Designing a Minibinder for Tropinone Reductase I

A tryptophan in a loop is the most distinctive residue of this site on tropinone reductase I, a target from Pentapetalae. The site also takes in a helix bearing both nonpolar and charged side chains, and a strand whose backbone can pair with a binder.

Target sequence: MAKDSTSSRGRWSLKGTTALVTGGTKGIGLAVVKELAALGATVYTCCRNQDQLNECLKEWKMKGFQVFGSVCDATSPAQREALINNVSSMFNAQLNILASSFNF

Starting binder sequence: SILEEGRRIAPIALEPIKRALARFPGIPPTIEAREVEIGGRIYQRFVIRHEGRIVLVMVVFPMDAPNQ

Predicted structure:
Amino acid sequence: MAKDSTSSRGRWSLKGTTALVTGGTKGIGLAVVKELAALGATVYTCCRNQDQLNECLKEWKMKGFQVFGSVCDATSPAQREALINNVSSMFNAQLNILASSFNF
Amino acid sequence: SILEEGRRIAPIALEPIKRALARFPGIPPTIEAREVEIGGRIYQRFVIRHEGRIVLVMVVFPMDAPNQ
């Protein structure tokens, strides 16, 4: 027990950090959302499909992850800018990580 | 300090990216780091490629220009 409870990942905590991951409901983006949230980051994500987003958000909430999201066409510069502004407002202008996935 | 926090966040953010990328078998993905300027601020940008294709672009906002 004490031997197996090493803190070898102490420097890998992202508690208190905020992230935006576009395309976070499948592929590499999904994996990135999961790994960031598992380290304690608050993650906002988006995708183009409302049903897919809702399913992921429910699953993440059940796991205790702090993940939020909205539908956004990340290929549109205007929608990306609106997303970033909304996310910055939600995170009180404290966005630490922005990840754009390209493997859909 | 702000500088110390920025140095702490960037390497920590890369570890979950590496774990996510480990799900892709074959030739290991590559990570290219560059400084980029956005709105007069300098950020670290990581471009991740797997088998010749960009699969992820991550920008980390270090405190290289604190509000002093």

The binder has 68 residues and meets the target mainly through its first helix and third strand. Every structure and every effect on binding described here comes from computation, not experiment. Each step makes one or more replacements in the parent sequence, meaning the best design so far, and is compared with it.

Is it correct to say that P16->V outperforms the starting sequence? Correct; predicted binding is far better, and V16 is carried forward. Proline at this position in the binder's first helix touches target E35, L36 and L39, while valine touches just E35 and L36. Elsewhere, binder I9 and L56 gain contacts as I17 and L21 lose them. Proline cannot donate a backbone hydrogen bond, so the benefit may come from a more regular helix that seats differently.

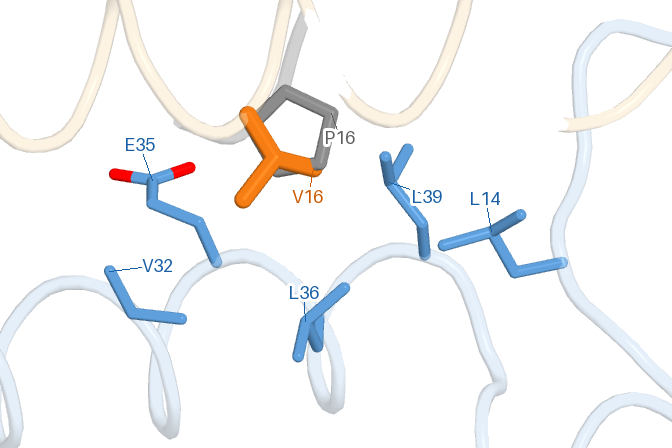
P16->V beside target E35, L36 and L39, with the old side chain gray, the new one orange and target residues blue. Each close-up shows one of several predicted models, with close polar atoms joined by dashes; only those that persist from model to model count as bonds in the text.

Does binding survive V59->L intact? Yes, it is predicted to be about the same, and the parent sequence stays. Both residues hold the binder's third strand to target L98 by a backbone hydrogen bond. The longer leucine also rests against L98, without evident benefit.

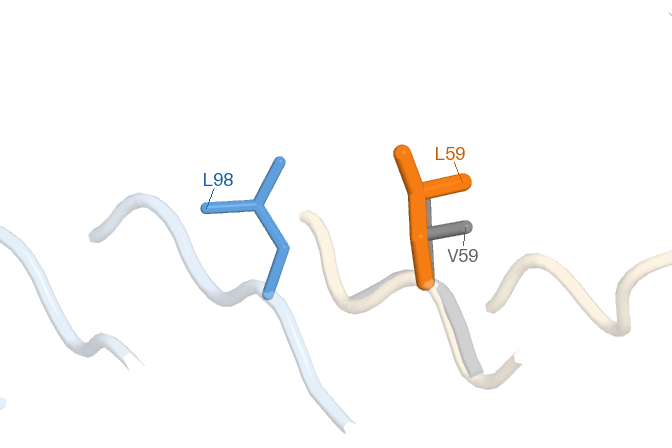
V59->L beside target L98.

Can you tell whether I9->Q + A20->N damages the interface? Yes, predicted binding suffers, and neither replacement is kept. In the binder's first helix, I9 touches target L14, T17, N96 and I97, whereas glutamine keeps only T17, with a hydrogen bond. Asparagine at binder position 20 keeps target A31 but trades V32 for a hydrogen bond to E35. The new polar bonds may not repay the lost packing, though the blame cannot be divided.

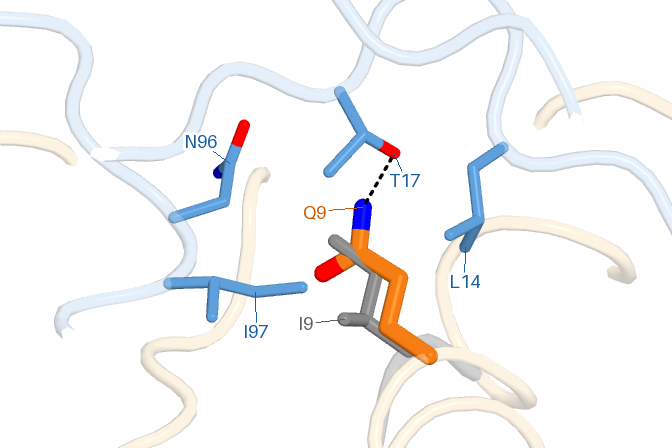
I9->Q with target L14, T17, N96 and I97.

Is it correct that I12->L + R23->V outperforms the parent sequence? Incorrect; computed binding is on par, and the pair is set aside. Leucine lies against target W12 and L14 as isoleucine does. Farther along the binder helix, R23 touches target A31 and forms a salt bridge with E35, but sits near the like charge of K34. Valine exchanges all this for contact with target I28, so gains and losses may cancel.

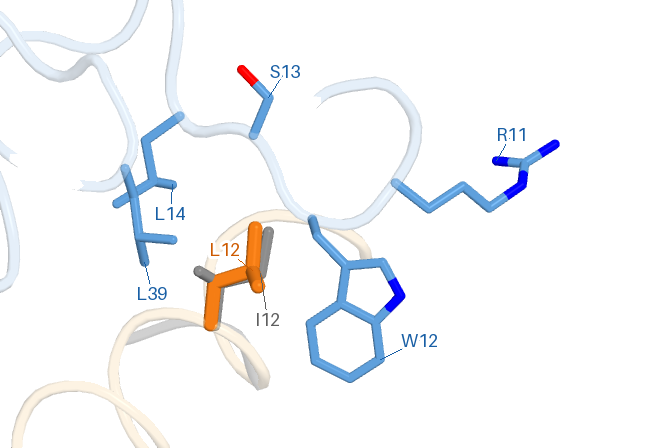
I12->L with target W12, S13 and L14.

Does binding survive F24->I? Yes, it is modelled as intact, with no gain to carry forward. In a binder loop, phenylalanine covers target G27 and I28. Isoleucine retains I28, suggesting that a smaller nonpolar group suffices here.

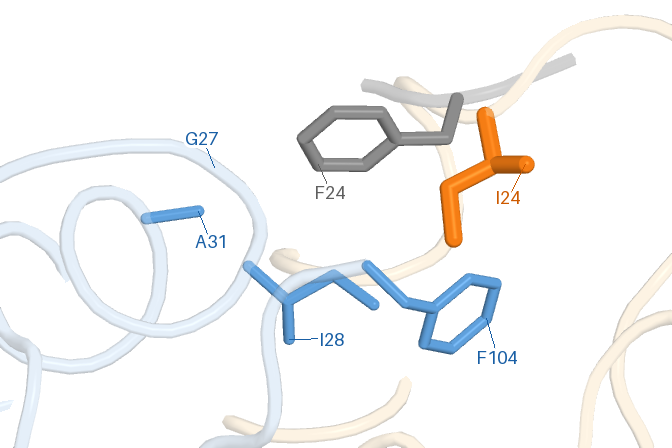
F24->I near target G27, I28, A31 and F104.

Would you say that P29->F damages the interface? No, it is predicted to benefit binding, and F29 joins the parent sequence. The proline in this binder loop has no steady target contact, while phenylalanine reaches target I28 and F104. Binder I27 now meets F104 too. The ring plausibly extends the buried nonpolar surface.

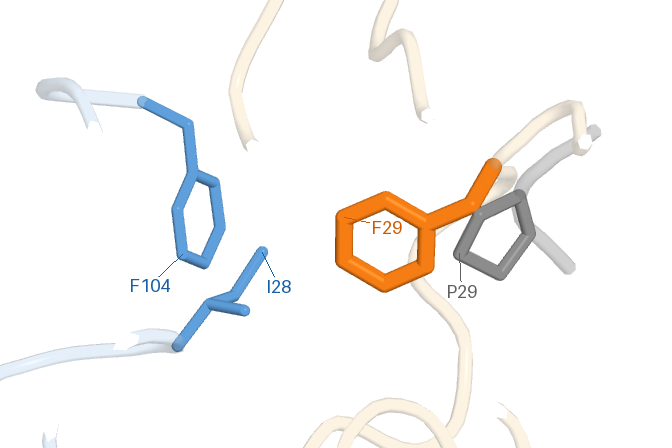
P29->F with target I28 and F104.

Is it correct to say that A20->W + F61->L binds better than the parent sequence? Incorrect; predicted binding is far worse, and both are dropped. Binder A20 fits against target A31 and V32, whereas tryptophan leaves V32 and stretches to I28 and F104. On the binder strand, L61 keeps the backbone bond to target N96 but swaps L98 for L95. Binder R19 and R23 lose contacts with the target helix, hinting that tryptophan wedges the helices apart, although neither replacement is tested alone.

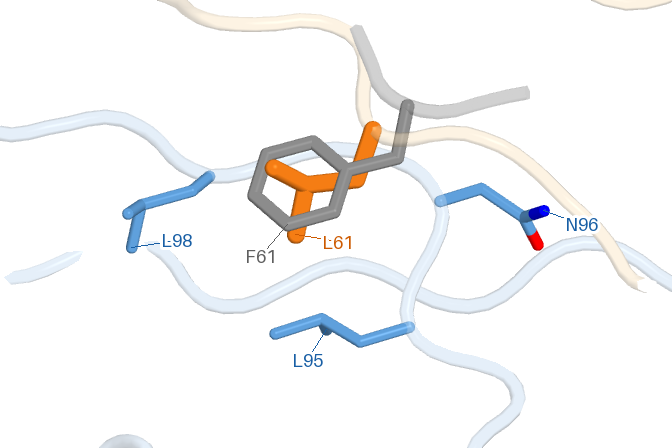
F61->L with target L95, N96 and L98.

Does binding come through V57->E intact? Yes, the prediction is about level, so the parent sequence stands. This binder strand position bonds to target S100 through its backbone, which glutamate can do as well as valine.

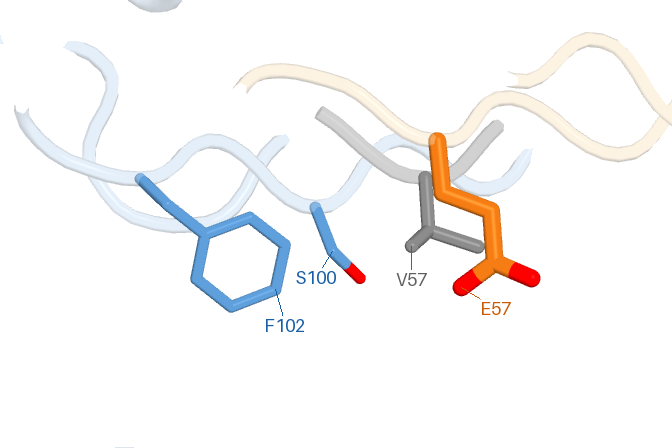
V57->E near target S100 and F102.

Can you tell whether V59->L damages the interface now that the binder carries F29? No damage is predicted; binding holds, and valine stays. The backbone hydrogen bond to target L98 persists, and this time leucine adds no side-chain contact.

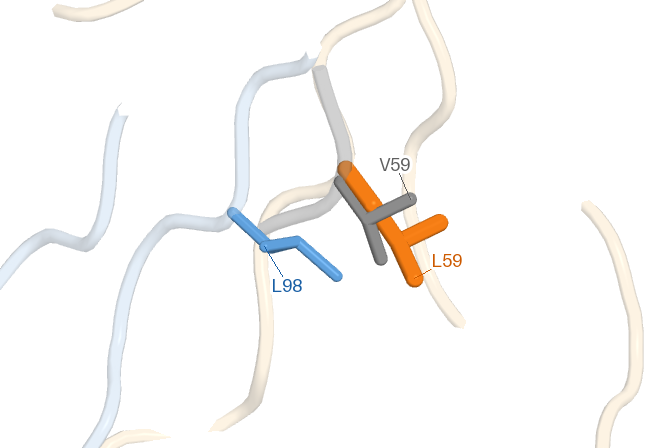
V59->L next to target L98.

Is it correct that I12->R + V57->E outperforms the parent sequence? Incorrect; modelled binding is comparable, and neither is adopted. Arginine preserves the contacts with target W12 and L14, probably through its long hydrocarbon stem, and bonds to the backbone of S13. Binder R8 loses its own bond to S13, and binder I9 and V16 each give up some packing. Glutamate again keeps the pairing with target S100.

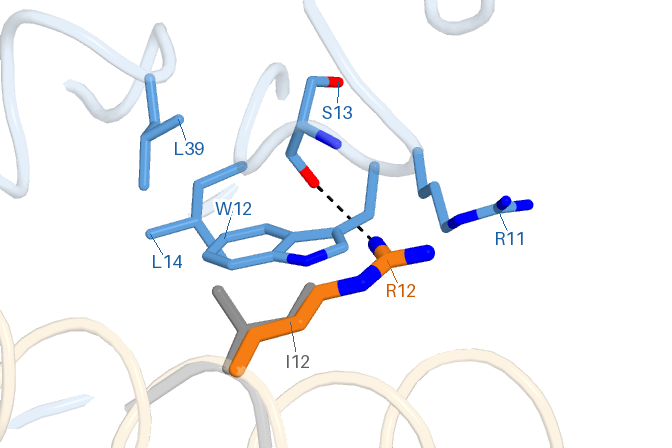
I12->R with target W12, S13 and L14.

Does binding survive V16->Y + L56->A intact? No, it is predicted to weaken greatly, and the pair is discarded. Tyrosine in the binder helix leaves target E35 and L36 for L14 and L39. On the binder strand, L56 spans target I28, V32 and S101, but alanine reaches only S101. Crowding at one position, a hollow at the other, or both could explain the loss.

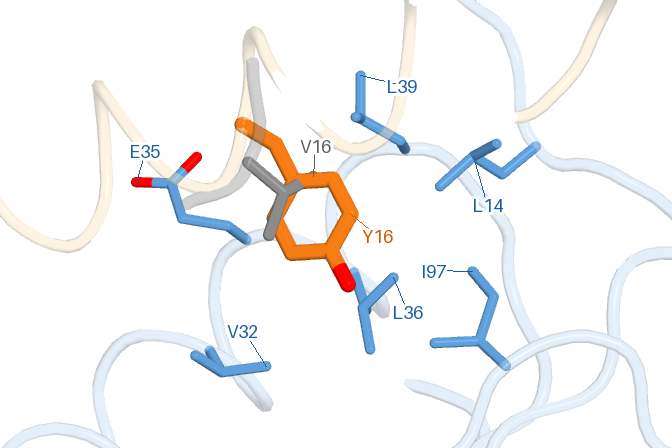
V16->Y among target L14, E35, L36 and L39.

Would you expect I2->Q + P66->Q to damage the interface? Computed binding holds, leaving the parent sequence unchanged. Both positions lie in loops near the binder's ends, with no lasting target contact before or after. A new contact between binder F61 and target I97 brings no clear advantage.

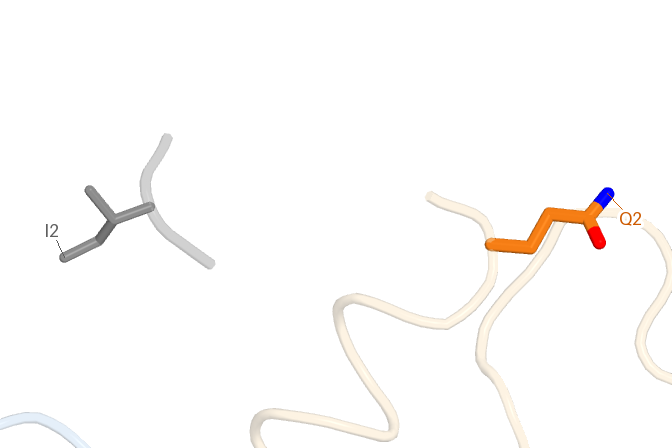
I2->Q, with the old binder laid onto the new pose and no target residue close enough to draw.

Is it correct to say that I9->R beats the parent sequence? Incorrect; the two are predicted to be on par, and I9 remains. Isoleucine in the binder helix touches target T17, N96 and I97. Arginine keeps N96 and hydrogen-bonds to T17, perhaps offsetting the lost packing and the loss of binder R8's bond to target S13.

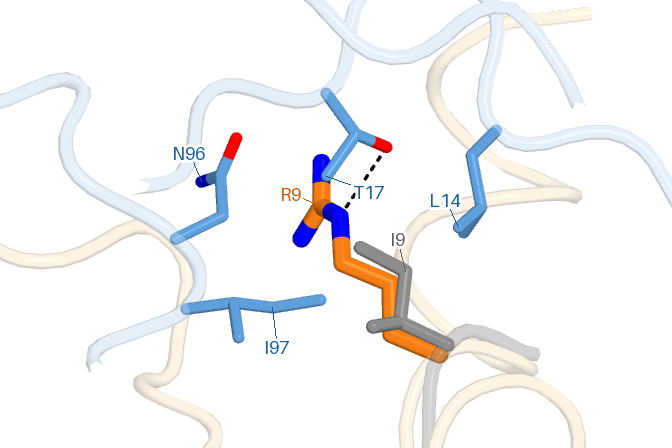
I9->R with target L14, T17, N96 and I97.

Does binding withstand F61->Y? Yes, it is expected to stay about the same, and F61 is retained. Either ring on the binder strand lies against target N96 and L98, with the backbone bond to N96 preserved. The added hydroxyl finds no steady partner on the target.

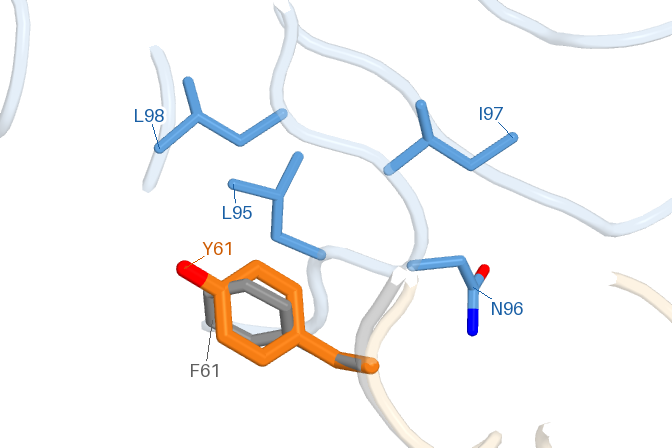
F61->Y beside target L95, N96, I97 and L98.

Can you tell whether I2->L harms the interface? Predicted binding holds, and the parent sequence stays. Neither isomer makes steady contact with the target from this end of the binder.

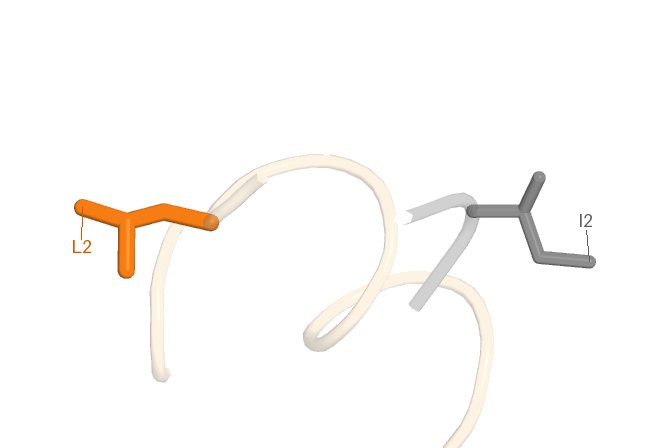
I2->L, with the old binder overlaid on the new pose and no target residue near enough to show.

Is it correct that A20->G outperforms the parent sequence? Incorrect; computed performance is similar, and alanine stays. Its methyl group nestles against target A31 and V32, while glycine only grazes A31 and E35. That small piece of helix packing appears dispensable.

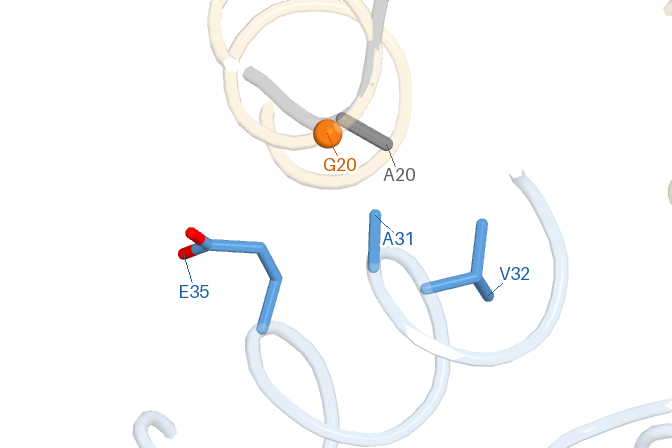
A20->G facing target A31, V32 and E35.

Does binding survive V59->T + P66->I intact? Yes, it is modelled as level, and neither is carried forward. Threonine, branched like valine, maintains the binder strand's backbone bond to target L98. Isoleucine gives the binder's tail a contact with target L95 that proline lacks, with no net gain for the pair.

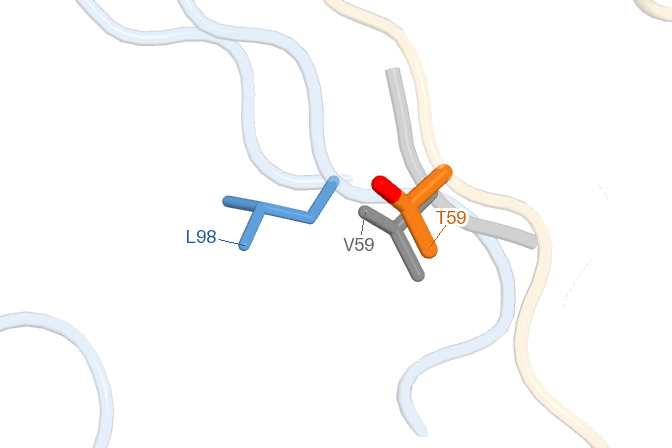
V59->T beside target L98.

Would you say that I2->D + I54->H damages the interface? No, binding is predicted to hold, and the parent sequence is unchanged. Binder position 2 still has no steady partner. On the third strand, histidine leans on target F102 as isoleucine does, so its ring seems an adequate substitute.

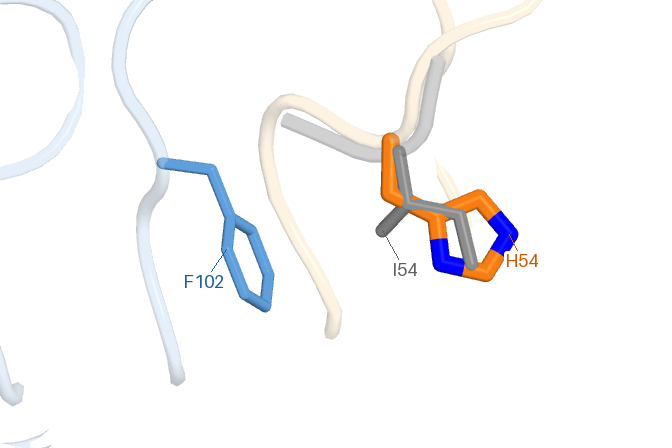
I54->H beside target F102.

Is it correct to say that V59->L + P62->L outperforms the parent sequence? Correct; predicted binding improves, and both are kept. On the binder's third strand, L59 adds side-chain contact with target L98 to its backbone bond, while F61 loses its packing against target N96. Binder position 62 has no steady target contact with either residue. Since V59->L alone makes little difference, the gain presumably needs P62->L, by itself or in combination. The contacts do not explain why.

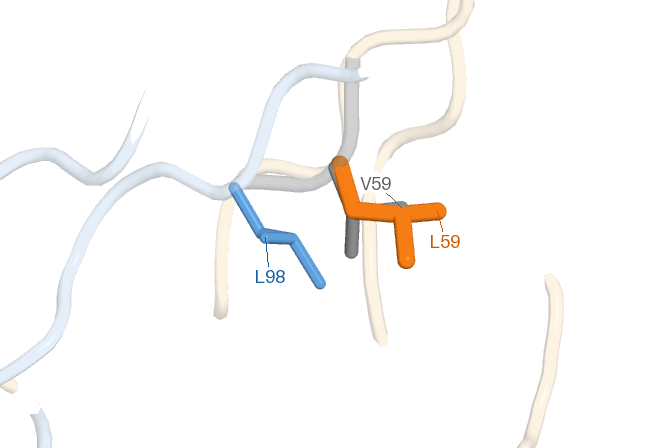
V59->L with target L98.

The best design overall carries P16->V + P29->F + V59->L + P62->L and is predicted to bind far better than the start.

Final binder sequence: SILEEGRRIAPIALEVIKRALARFPGIPFTIEAREVEIGGRIYQRFVIRHEGRIVLVMLVFLMDAPNQ

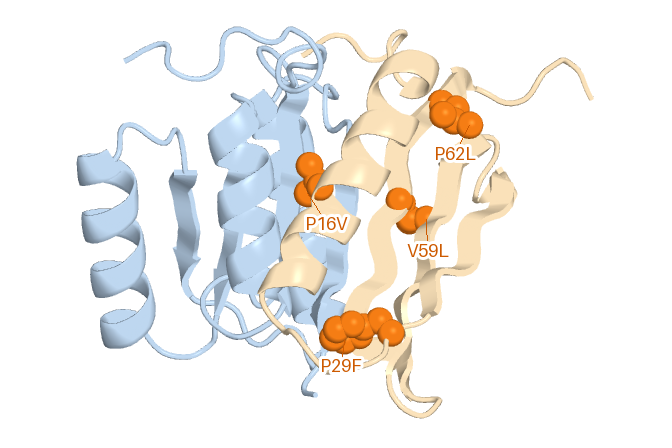
The whole final complex, with the target pale blue, the binder pale orange and side chains that differ from the start as orange spheres.

The predictions favor a binder that pairs with the target's strand and covers the nonpolar surface beside it. Binder positions 55, 57, 59 and 61 make backbone bonds to target F102, S100, L98 and N96. Side chains along that strand have some freedom: 54 accepts histidine, 57 glutamate, 59 threonine and 61 tyrosine, while leucines at 59 and 62 are favored together. The clearest single preferences are valine over proline at binder position 16, facing target E35 and L36, and phenylalanine at binder position 29, against target I28 and F104. Binder position 12 covers target W12 with isoleucine, leucine or arginine, position 9 takes isoleucine or arginine, and position 20 suits a small residue.

The combinations to avoid, on these predictions, are tyrosine at binder position 16 with alanine at 56, tryptophan at 20 with leucine at 61, and glutamine at 9 with asparagine at 20. The favored pattern keeps 16 compact and nonpolar, 20 small, 61 aromatic, and 56 long enough to reach the target helix.